# Substitutions in a minibinder against a Fusobacterium peptidase-domain protein

The starting design was a 63-residue minibinder whose first strand paired with an exposed strand of the target, a Peptidase S24/S26A/S26B/S26C domain-containing protein from Fusobacterium. Every structure and binding effect described here was computed, not measured.

Target sequence: MDYKKQNTKLRSNLYIKYKKIPLYKRISAGYGACIDEIEDFITVPSVKEFCGDIFAITVYGDSMEDNIPDGSVVFIRRADYVAENKIGAFLINGEIFLKRVSFKENGNLLLKSDNKCYKDIEIKESDDFKTVGIYIGIFEQIEK

Starting binder: EEEYEIDWDSASLFKINGKWYILIIVDEDYDEEEILEELEEIVEELGLDEDKIFRIVISSEDQ

Predicted starting complex, target first:
């Protein structure tokens, strides 16, 4: 695709309305408490990529680098299922993690970090585990 | 009324499913061509891959 076609796409997207996405300070370990403290709201364009029940969180740590740097603000679409090889948000024993979905040969869920310095996490029946949603993207504010 | 150049204080950059979106909120009475020139400058200053920028969105302050 050459530059002229991409410039044409740029012009065709003018005049789009916006909406607000909640940014949560933390997602607590309490069940049903994924909506505890709204820290701020992020203005996003009203396009289909932001459809559904979406929220934002700040990533702490480097387990998903280089794809998702430490300190990044990321968007999660709430869902009960995350497909294999996709990144999701999971509550595991009271903490939220971003991990890539995989499965062991025995069928057990295996959660992988994109940073290979981290060990995989196999989810066992003894774990307090909940799928929060699907990672859909990353946000950055640019000041002029 | 803004005849010379677009004045923006900030831009929001989103990467969703491998596509880049830039949102700039401007007042009414903006000049579309001036906005496109400013967007090209933003793309160059940030060093973004022009082949991967698919959507630039500009919104009024009205919902």
């Amino acid at each position: 695709m050459d530059y002229k076609k991409q410039n044409t796409k740029l012009r065709s997207n003018l005049y789009i309305k916006y909406k607000k996405i909640p940014l949560y300070k933390r997602i607590s370990a309490g069940y049903g408490a994924c909506i505890d403290e709204i820290e701020d709201f992020i203005t996003v364009p009203s396009v289909k990529e932001f459809c559904g029940d979406i929220f934002a969180i700040t990533v702490y740590g480097d387990s998903m680098e280089d794809n998702i740097p430490d300190g990044s603000v990321v968007f999660i679409r709430r869902a009960d299922y995350v497909a294999e090889n996709k990144i999701g948000a999971f509550l595991i024993n009271g903490e939220i993690f971003l991990k890539r979905v995989s499965f062991k040969e025995n069928g057990n869920l295996l959660l992988k970090s994109d940073n290979k310095c981290y060990k995989d996490i196999e989810i066992k029946e003894s774990d307090d585990f909940k799928t929060v949603g699907i990672y859909i993207g990353i946000f950055e504010q640019i000041e002029k | 009324e803004e005849e010379y150049e677009i004045d923006w204080d900030s831009a929001s950059l989103f990467k969703i499913n491998g596509k880049w979106y830039i949102l700039i909120i401007v007042d009414e009475d903006y000049d579309e061509e001036e906005i496109l020139e400013e967007l090209e400058e933003i793309v160059e200053e940030l060093g973004l891959d022009e082949d991967k920028i698919f959507r630039i969105v500009i919104s009024s302050e009205d919902q």

Backbone hydrogen bonds joined binder D9, A11, L13, K15 and N17 to target K144, I142, E140, I138 and I136, respectively. Binder F14 lay against target V44, P45, F50, F75 and F139, with binder I16 alongside. Each candidate was made from the incumbent, the best design so far, and compared with it. All substitutions were in the binder.

## L46→M + S60→I

Binder L46 rested against target I142, while S60 had no lasting contact. The substitutions were predicted to be neutral, so the starting design stayed. M46 kept the same partner, suggesting that either hydrophobic side chain suited it, and I60 only grazed target Y15 and Y18.

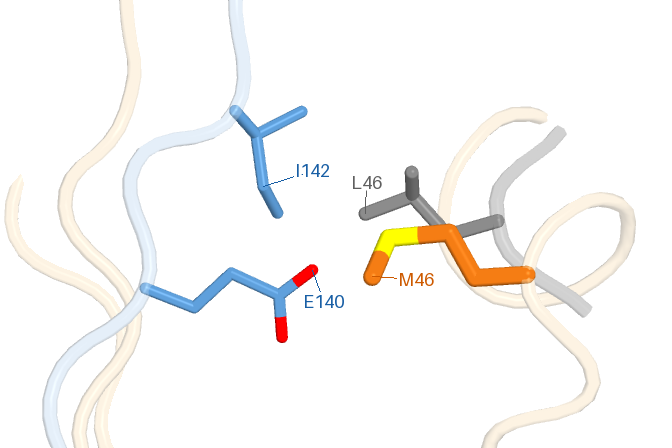
L46→M beside target E140 and I142, with the old side chain gray, the new one orange and target residues blue. Here and below, any dashes link polar atoms that lie close in one sampled model; the description keeps to bonds found in a majority of the models.

## S12→K + I16→A + I25→L + E40→D

Binder S12 hydrogen-bonded to target Q141, and I16 nestled among target E49, F50, F75, I136 and G137. I25 and E40 brushed target T43 and N7, respectively. This candidate ranked lower and had no reliable pose. Alanine may have left the hydrophobic patch underfilled, though any of the substitutions could have contributed.

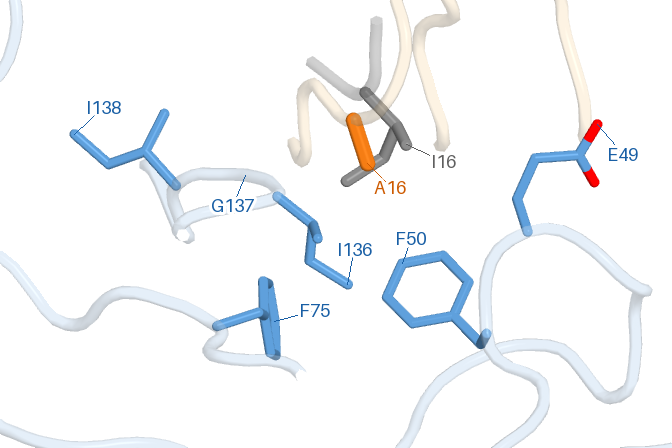
I16→A with target E49, F50, F75 and I136 to I138.

## D51→R

Binder D51 sat in a loop without a persistent target contact. Reversing its charge left predicted binding about the same, and the incumbent stayed. R51 found no steady partner either, which probably explained the indifference.

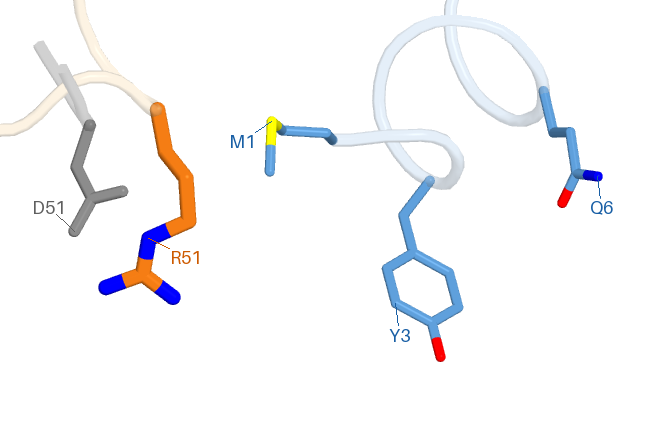
D51→R with target M1, Y3 and Q6.

## D9→E + S12→E

Binder D9 bonded through its backbone to target K144, and S12 bonded to target Q141. By the model, the candidate was less likely to bind, and it could not be placed with confidence. A long, charged side chain may have fitted poorly where serine had been, but D9→E was not tested separately.

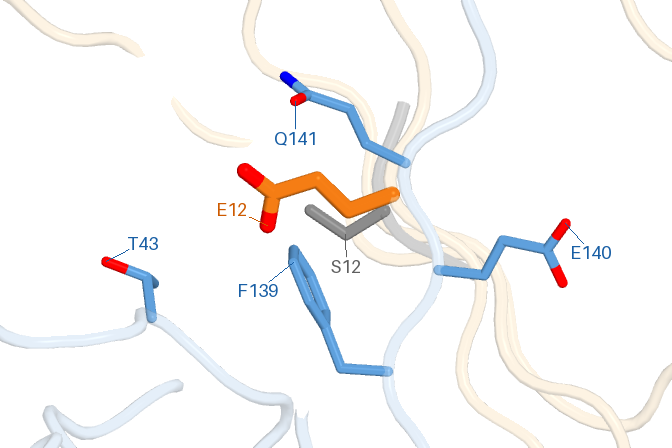
S12→E with target T43, F139, E140 and Q141.

## A11→Y + L36→M + E40→F + R55→A

Binder A11 made backbone bonds to target Q141 and I142, and L36 leaned on target R11. E40 skimmed target N7, as R55 did target L10 and N13. The candidate ranked about level and was not kept.

Y11 preserved the backbone bonds and added packing on target I142. M36 and F40 covered more of the target's N-terminal segment, including L10, while binder I16 lost touch with target I136. The extra contacts brought no net gain.

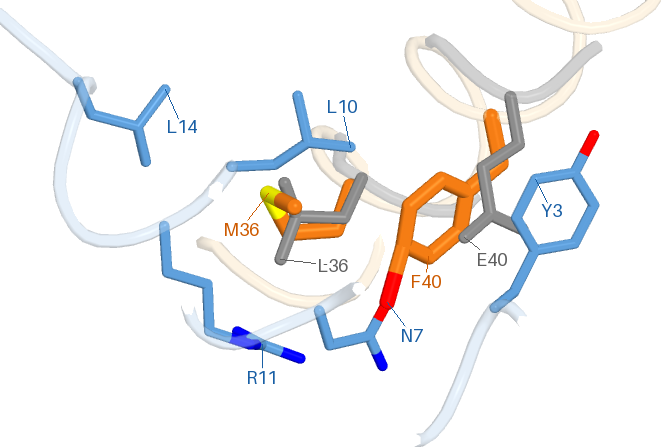
E40→F + L36→M with target Y3, N7, L10, R11 and L14.

## Y21→L + I53→V

Binder Y21 lay against target E49 and hydrogen-bonded to it, while I53 just reached target L10. Predicted binding hardly moved, leaving the incumbent in place. L21 settled on target P45 and V53 on target L10, but binder I16 and N17 lost their contacts with target I136. Gains and losses may have cancelled.

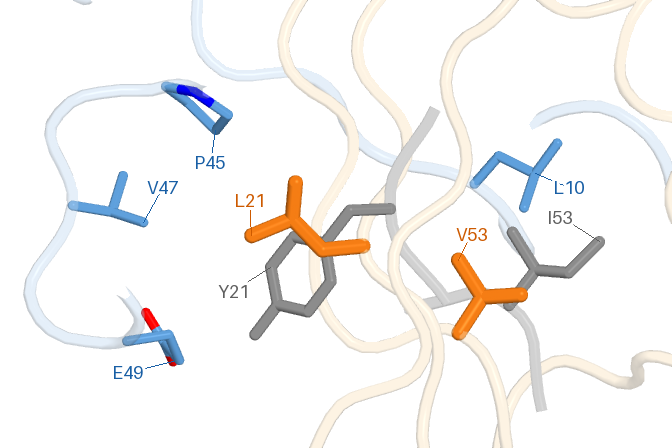
Y21→L + I53→V with target L10, P45, V47 and E49.

## E32→F + S59→E

Binder E32 lightly touched target L14, and S59 had no regular partner. The pair was predicted to be deleterious. No dependable pose emerged, and such sparse original contacts did not explain why.

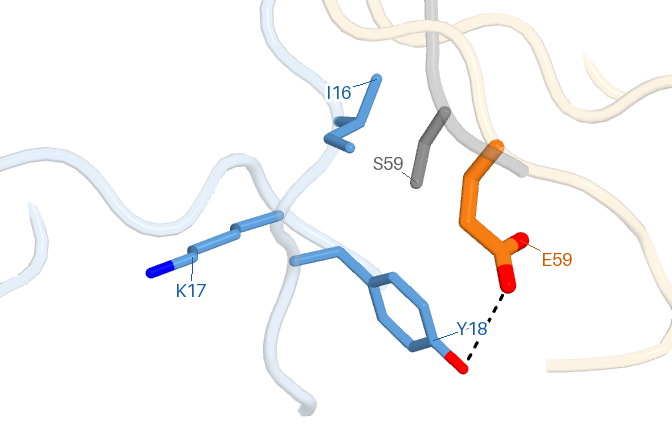
S59→E with target I16, K17 and Y18.

## Y21→I + E50→P

Binder Y21 still contacted target E49, whereas E50 occupied a loop with no stable target contact. This candidate ranked higher and became the incumbent.

I21 packed against target E49 without the hydrogen bond, and P50 grazed target K9 and L10. Binder L23 gained contact with target P45, and binder E32 bonded to target S12. Isoleucine favors strands and proline stiffens loops, so either might have steadied the binder.

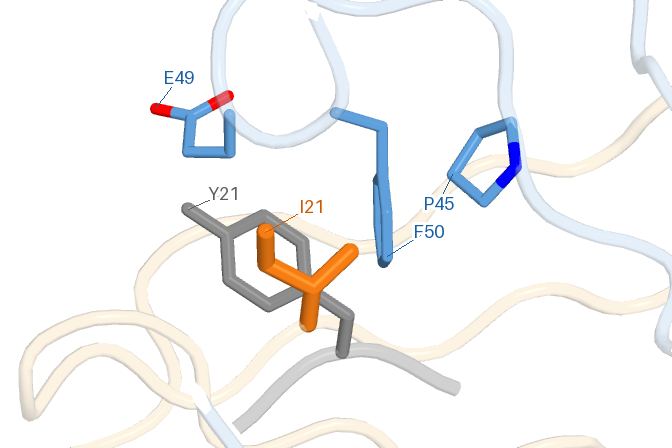
Y21→I with target P45, E49 and F50.

## S12→Q + Q63→E

Binder S12 bonded to target Q141, and Q63 rested on target Y18. Predicted binding was weaker. Q12 lay against target F139 without the serine's bond, E63 let go of the target, and binder I58 lost a backbone bond to target N13. As before, a longer residue at binder position 12 accompanied a decline, though never as the sole change.

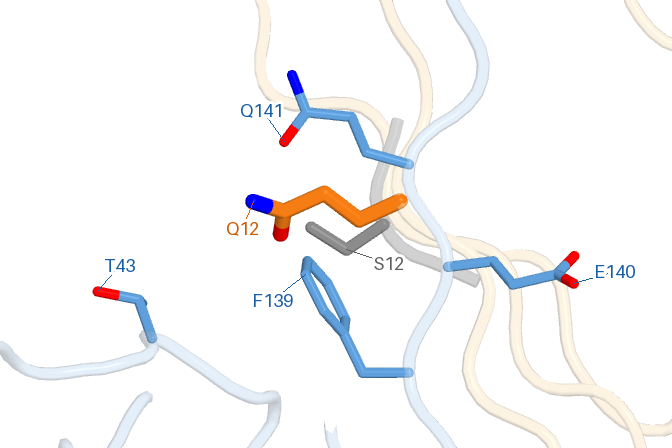
S12→Q with target T43, F139, E140 and Q141.

## A11→Q + K15→F

Both residues belonged to the binder's pairing strand, A11 bonding to target Q141 and I142, and K15 to target I138. The candidate was expected to be a weaker binder. F15 kept its backbone bond, but Q11 held no steady contact, and binder W8 and S12 lost bonds to target K144 and Q141. That end of the strand appeared to have loosened, perhaps because polar glutamine suited target I142 poorly.

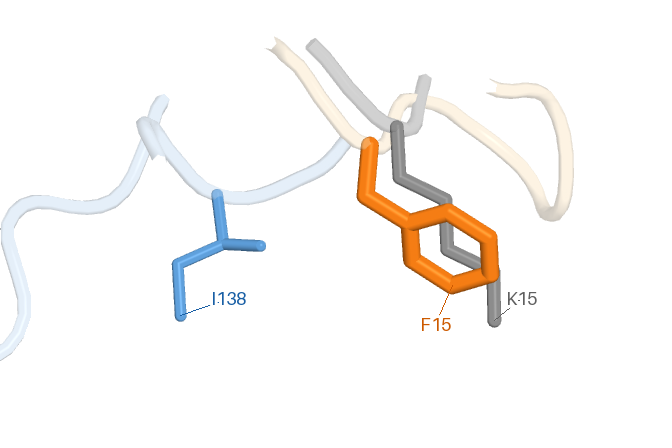
K15→F beside target I138.

## I25→V + I42→R

Binder I25 now rested on target Y18, while I42 brushed target I142 and K144. The result ranked lower. R42 packed on target I142 and bonded to the backbone of target E143, but V25 scarcely reached target Y18. Lost hydrophobic packing may have outweighed the new bond.

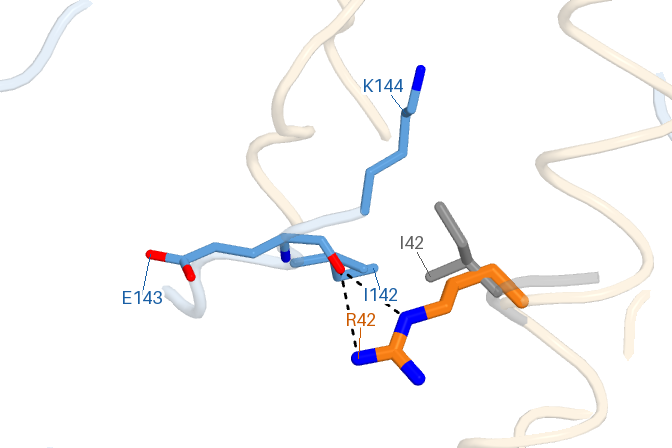
I42→R with target I142, E143 and K144.

## E40→D + F54→L

Binder E40 lay against target L10, and F54 skimmed target E49. Together the substitutions were predicted to be beneficial, and both were carried forward.

Neither new side chain held a steady target contact. The pose shifted, bringing binder S12 onto target F139, N17 onto target I136 and K19 onto target E49, while some other contacts lapsed. The benefit was probably indirect, arising from how the binder sat.

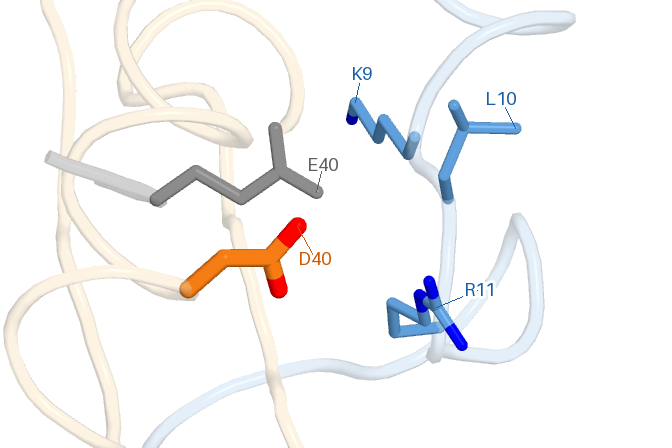
E40→D with target K9, L10 and R11.

## D9→H + I21→K

Binder D9 made its backbone bond to target K144, and I21 packed on target E49. By the model, this candidate was far less likely to bind, and it had no credible pose. Although lysine could in principle pair with glutamate, binder position 21 may have needed the hydrophobic character shared by tyrosine, leucine and isoleucine. D9→H could also have been responsible.

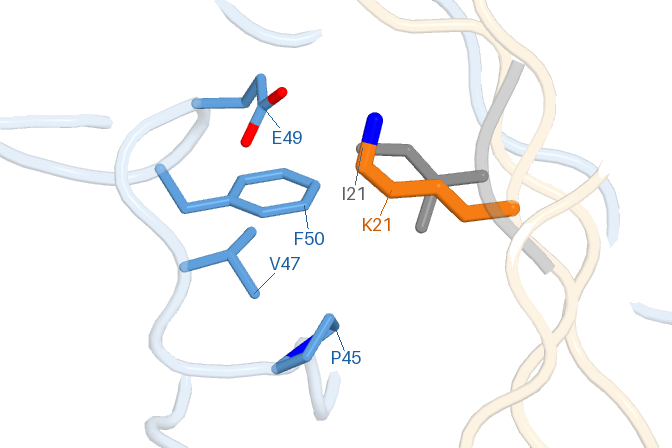
I21→K with target P45, V47, E49 and F50.

## I16→Q + V57→N

Binder I16 filled the patch around target F50, F75 and I136, and V57 lightly touched target K9 and L10. Predicted binding was much weaker, with no trustworthy placement. Both changes put polar amides in place of strand-favoring hydrophobic residues, and glutamine was probably a poor match for the target's aromatic rings.

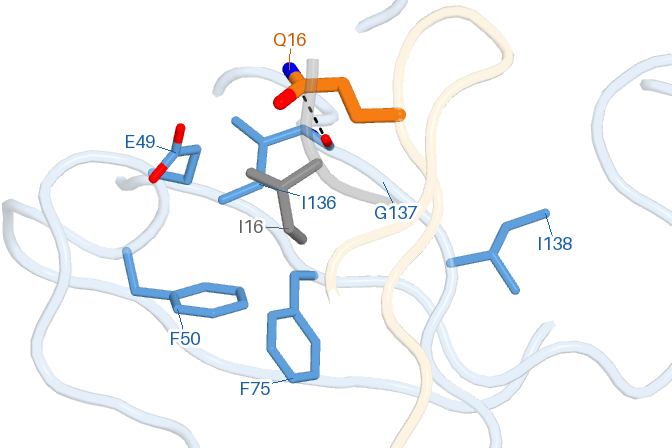
I16→Q with target E49, F50, F75 and I136 to I138.

## A11→V

Binder A11 contacted target Q141 and I142 through its backbone. The valine variant was expected to be a stronger binder and took over as incumbent.

In a shifted pose, V11 packed on target I142, and binder L13 and W20 met target E140. Hydrogen bonds from binder positions 9 to 11 dropped away. Compact, branched valine may have combined hydrophobic contact with a good fit to the strand, more successfully than bulky tyrosine or polar glutamine.

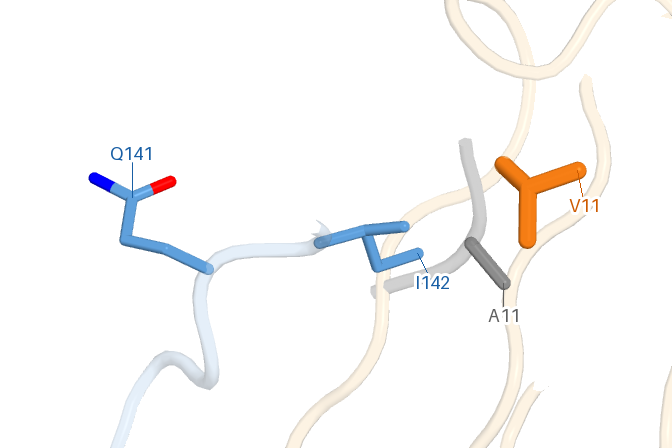
A11→V with target Q141 and I142.

## K15→E + L36→G + R55→K + I56→T

Binder K15 bonded to the backbone of target I138, L36 had no lasting contact, and I56 grazed target L10 and N13. R55 touched target V47 and formed a salt bridge with target E49, but lay near the like charge of target K48. The candidate ranked higher, and all four substitutions were kept.

The pose moved again. E15 retained the backbone bond, T56 packed on target I16 and P45, and G36 and K55 just reached target L14. Binder D9 and S10 recovered their bonds to target K144 and Q141. Restored pairing and relief of charge repulsion may both have helped, but no single substitution could be credited.

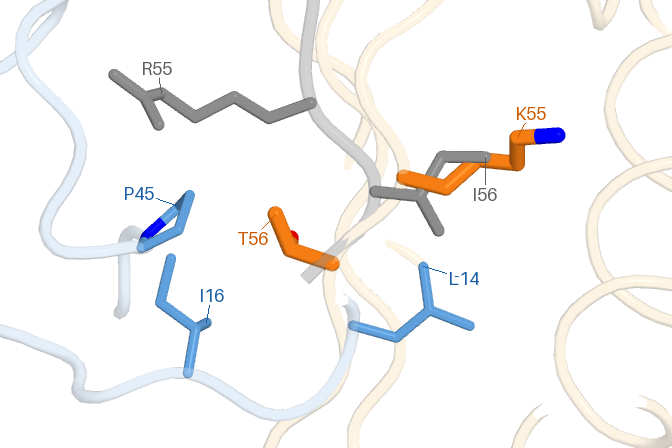
R55→K + I56→T with target L14, I16 and P45, the old binder laid onto the new pose.

## I16→P

Binder I16 still contacted target E49, F50, F75, I136 and G137. Proline was predicted to be strongly deleterious. The pose shifted, P16 retained only target E49 and F50, and binder D9 and S10 lost their bonds to target K144 and Q141. Like alanine and glutamine, proline probably could not reproduce isoleucine's packing, and its ring likely distorted the strand as well.

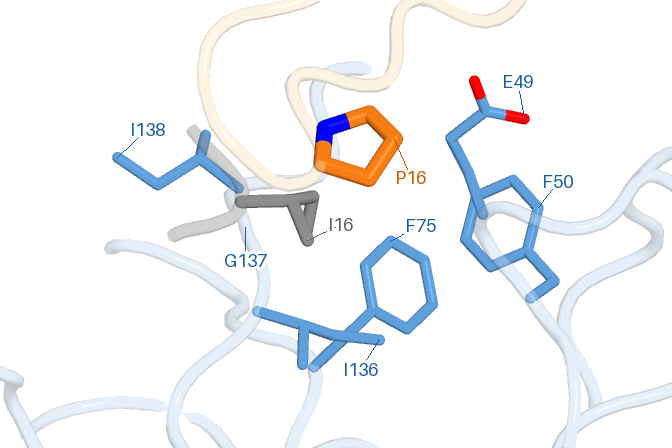
I16→P with target E49, F50, F75 and I136 to I138.

## The final design

The best design carried A11→V + K15→E + Y21→I + L36→G + E40→D + E50→P + F54→L + R55→K + I56→T. It ranked far higher than the start and had a confidently predicted interface.

Final binder: EEEYEIDWDSVSLFEINGKWIILIIVDEDYDEEEIGEELDEIVEELGLDPDKILKTVISSEDQ

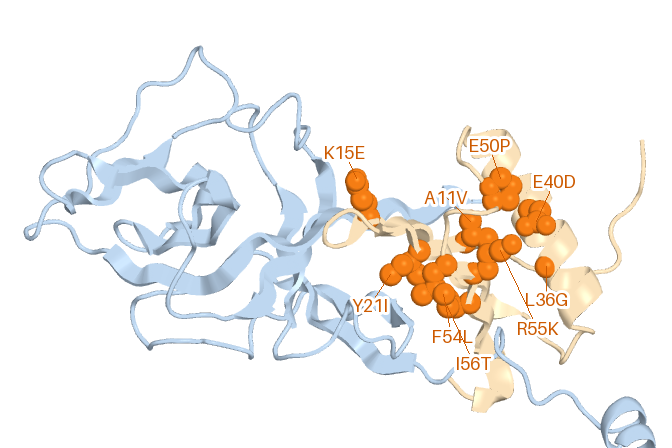
The final complex, with the target pale blue, the binder pale orange and side chains that differ from the start as orange spheres.

## What this target wants from a binder

The predictions favored a continuous binder strand paired with target residues 136 to 144, with hydrophobic side chains gripping the surface beside it. The clearest preferences, each isolated by a single substitution, were valine over alanine at binder position 11, against target I142, and isoleucine over proline at position 16, against target F50, F75 and I136. Binder F14 and L13 supplied further packing but were never varied.

More tentatively, the predictions favored a small serine at binder position 12, a hydrophobic residue at 21 near target E49, and leucine or methionine at 46. A second contact region in the final design placed binder T56 on target I16 and P45, with binder V57 bonded to the backbone of target L14 and I16.

The changes to avoid were proline at binder position 16 and, on evidence from combined substitutions, small or polar residues there, long side chains at 12, lysine at 21 and replacement of D9. Added peripheral contacts did not reliably strengthen predicted binding.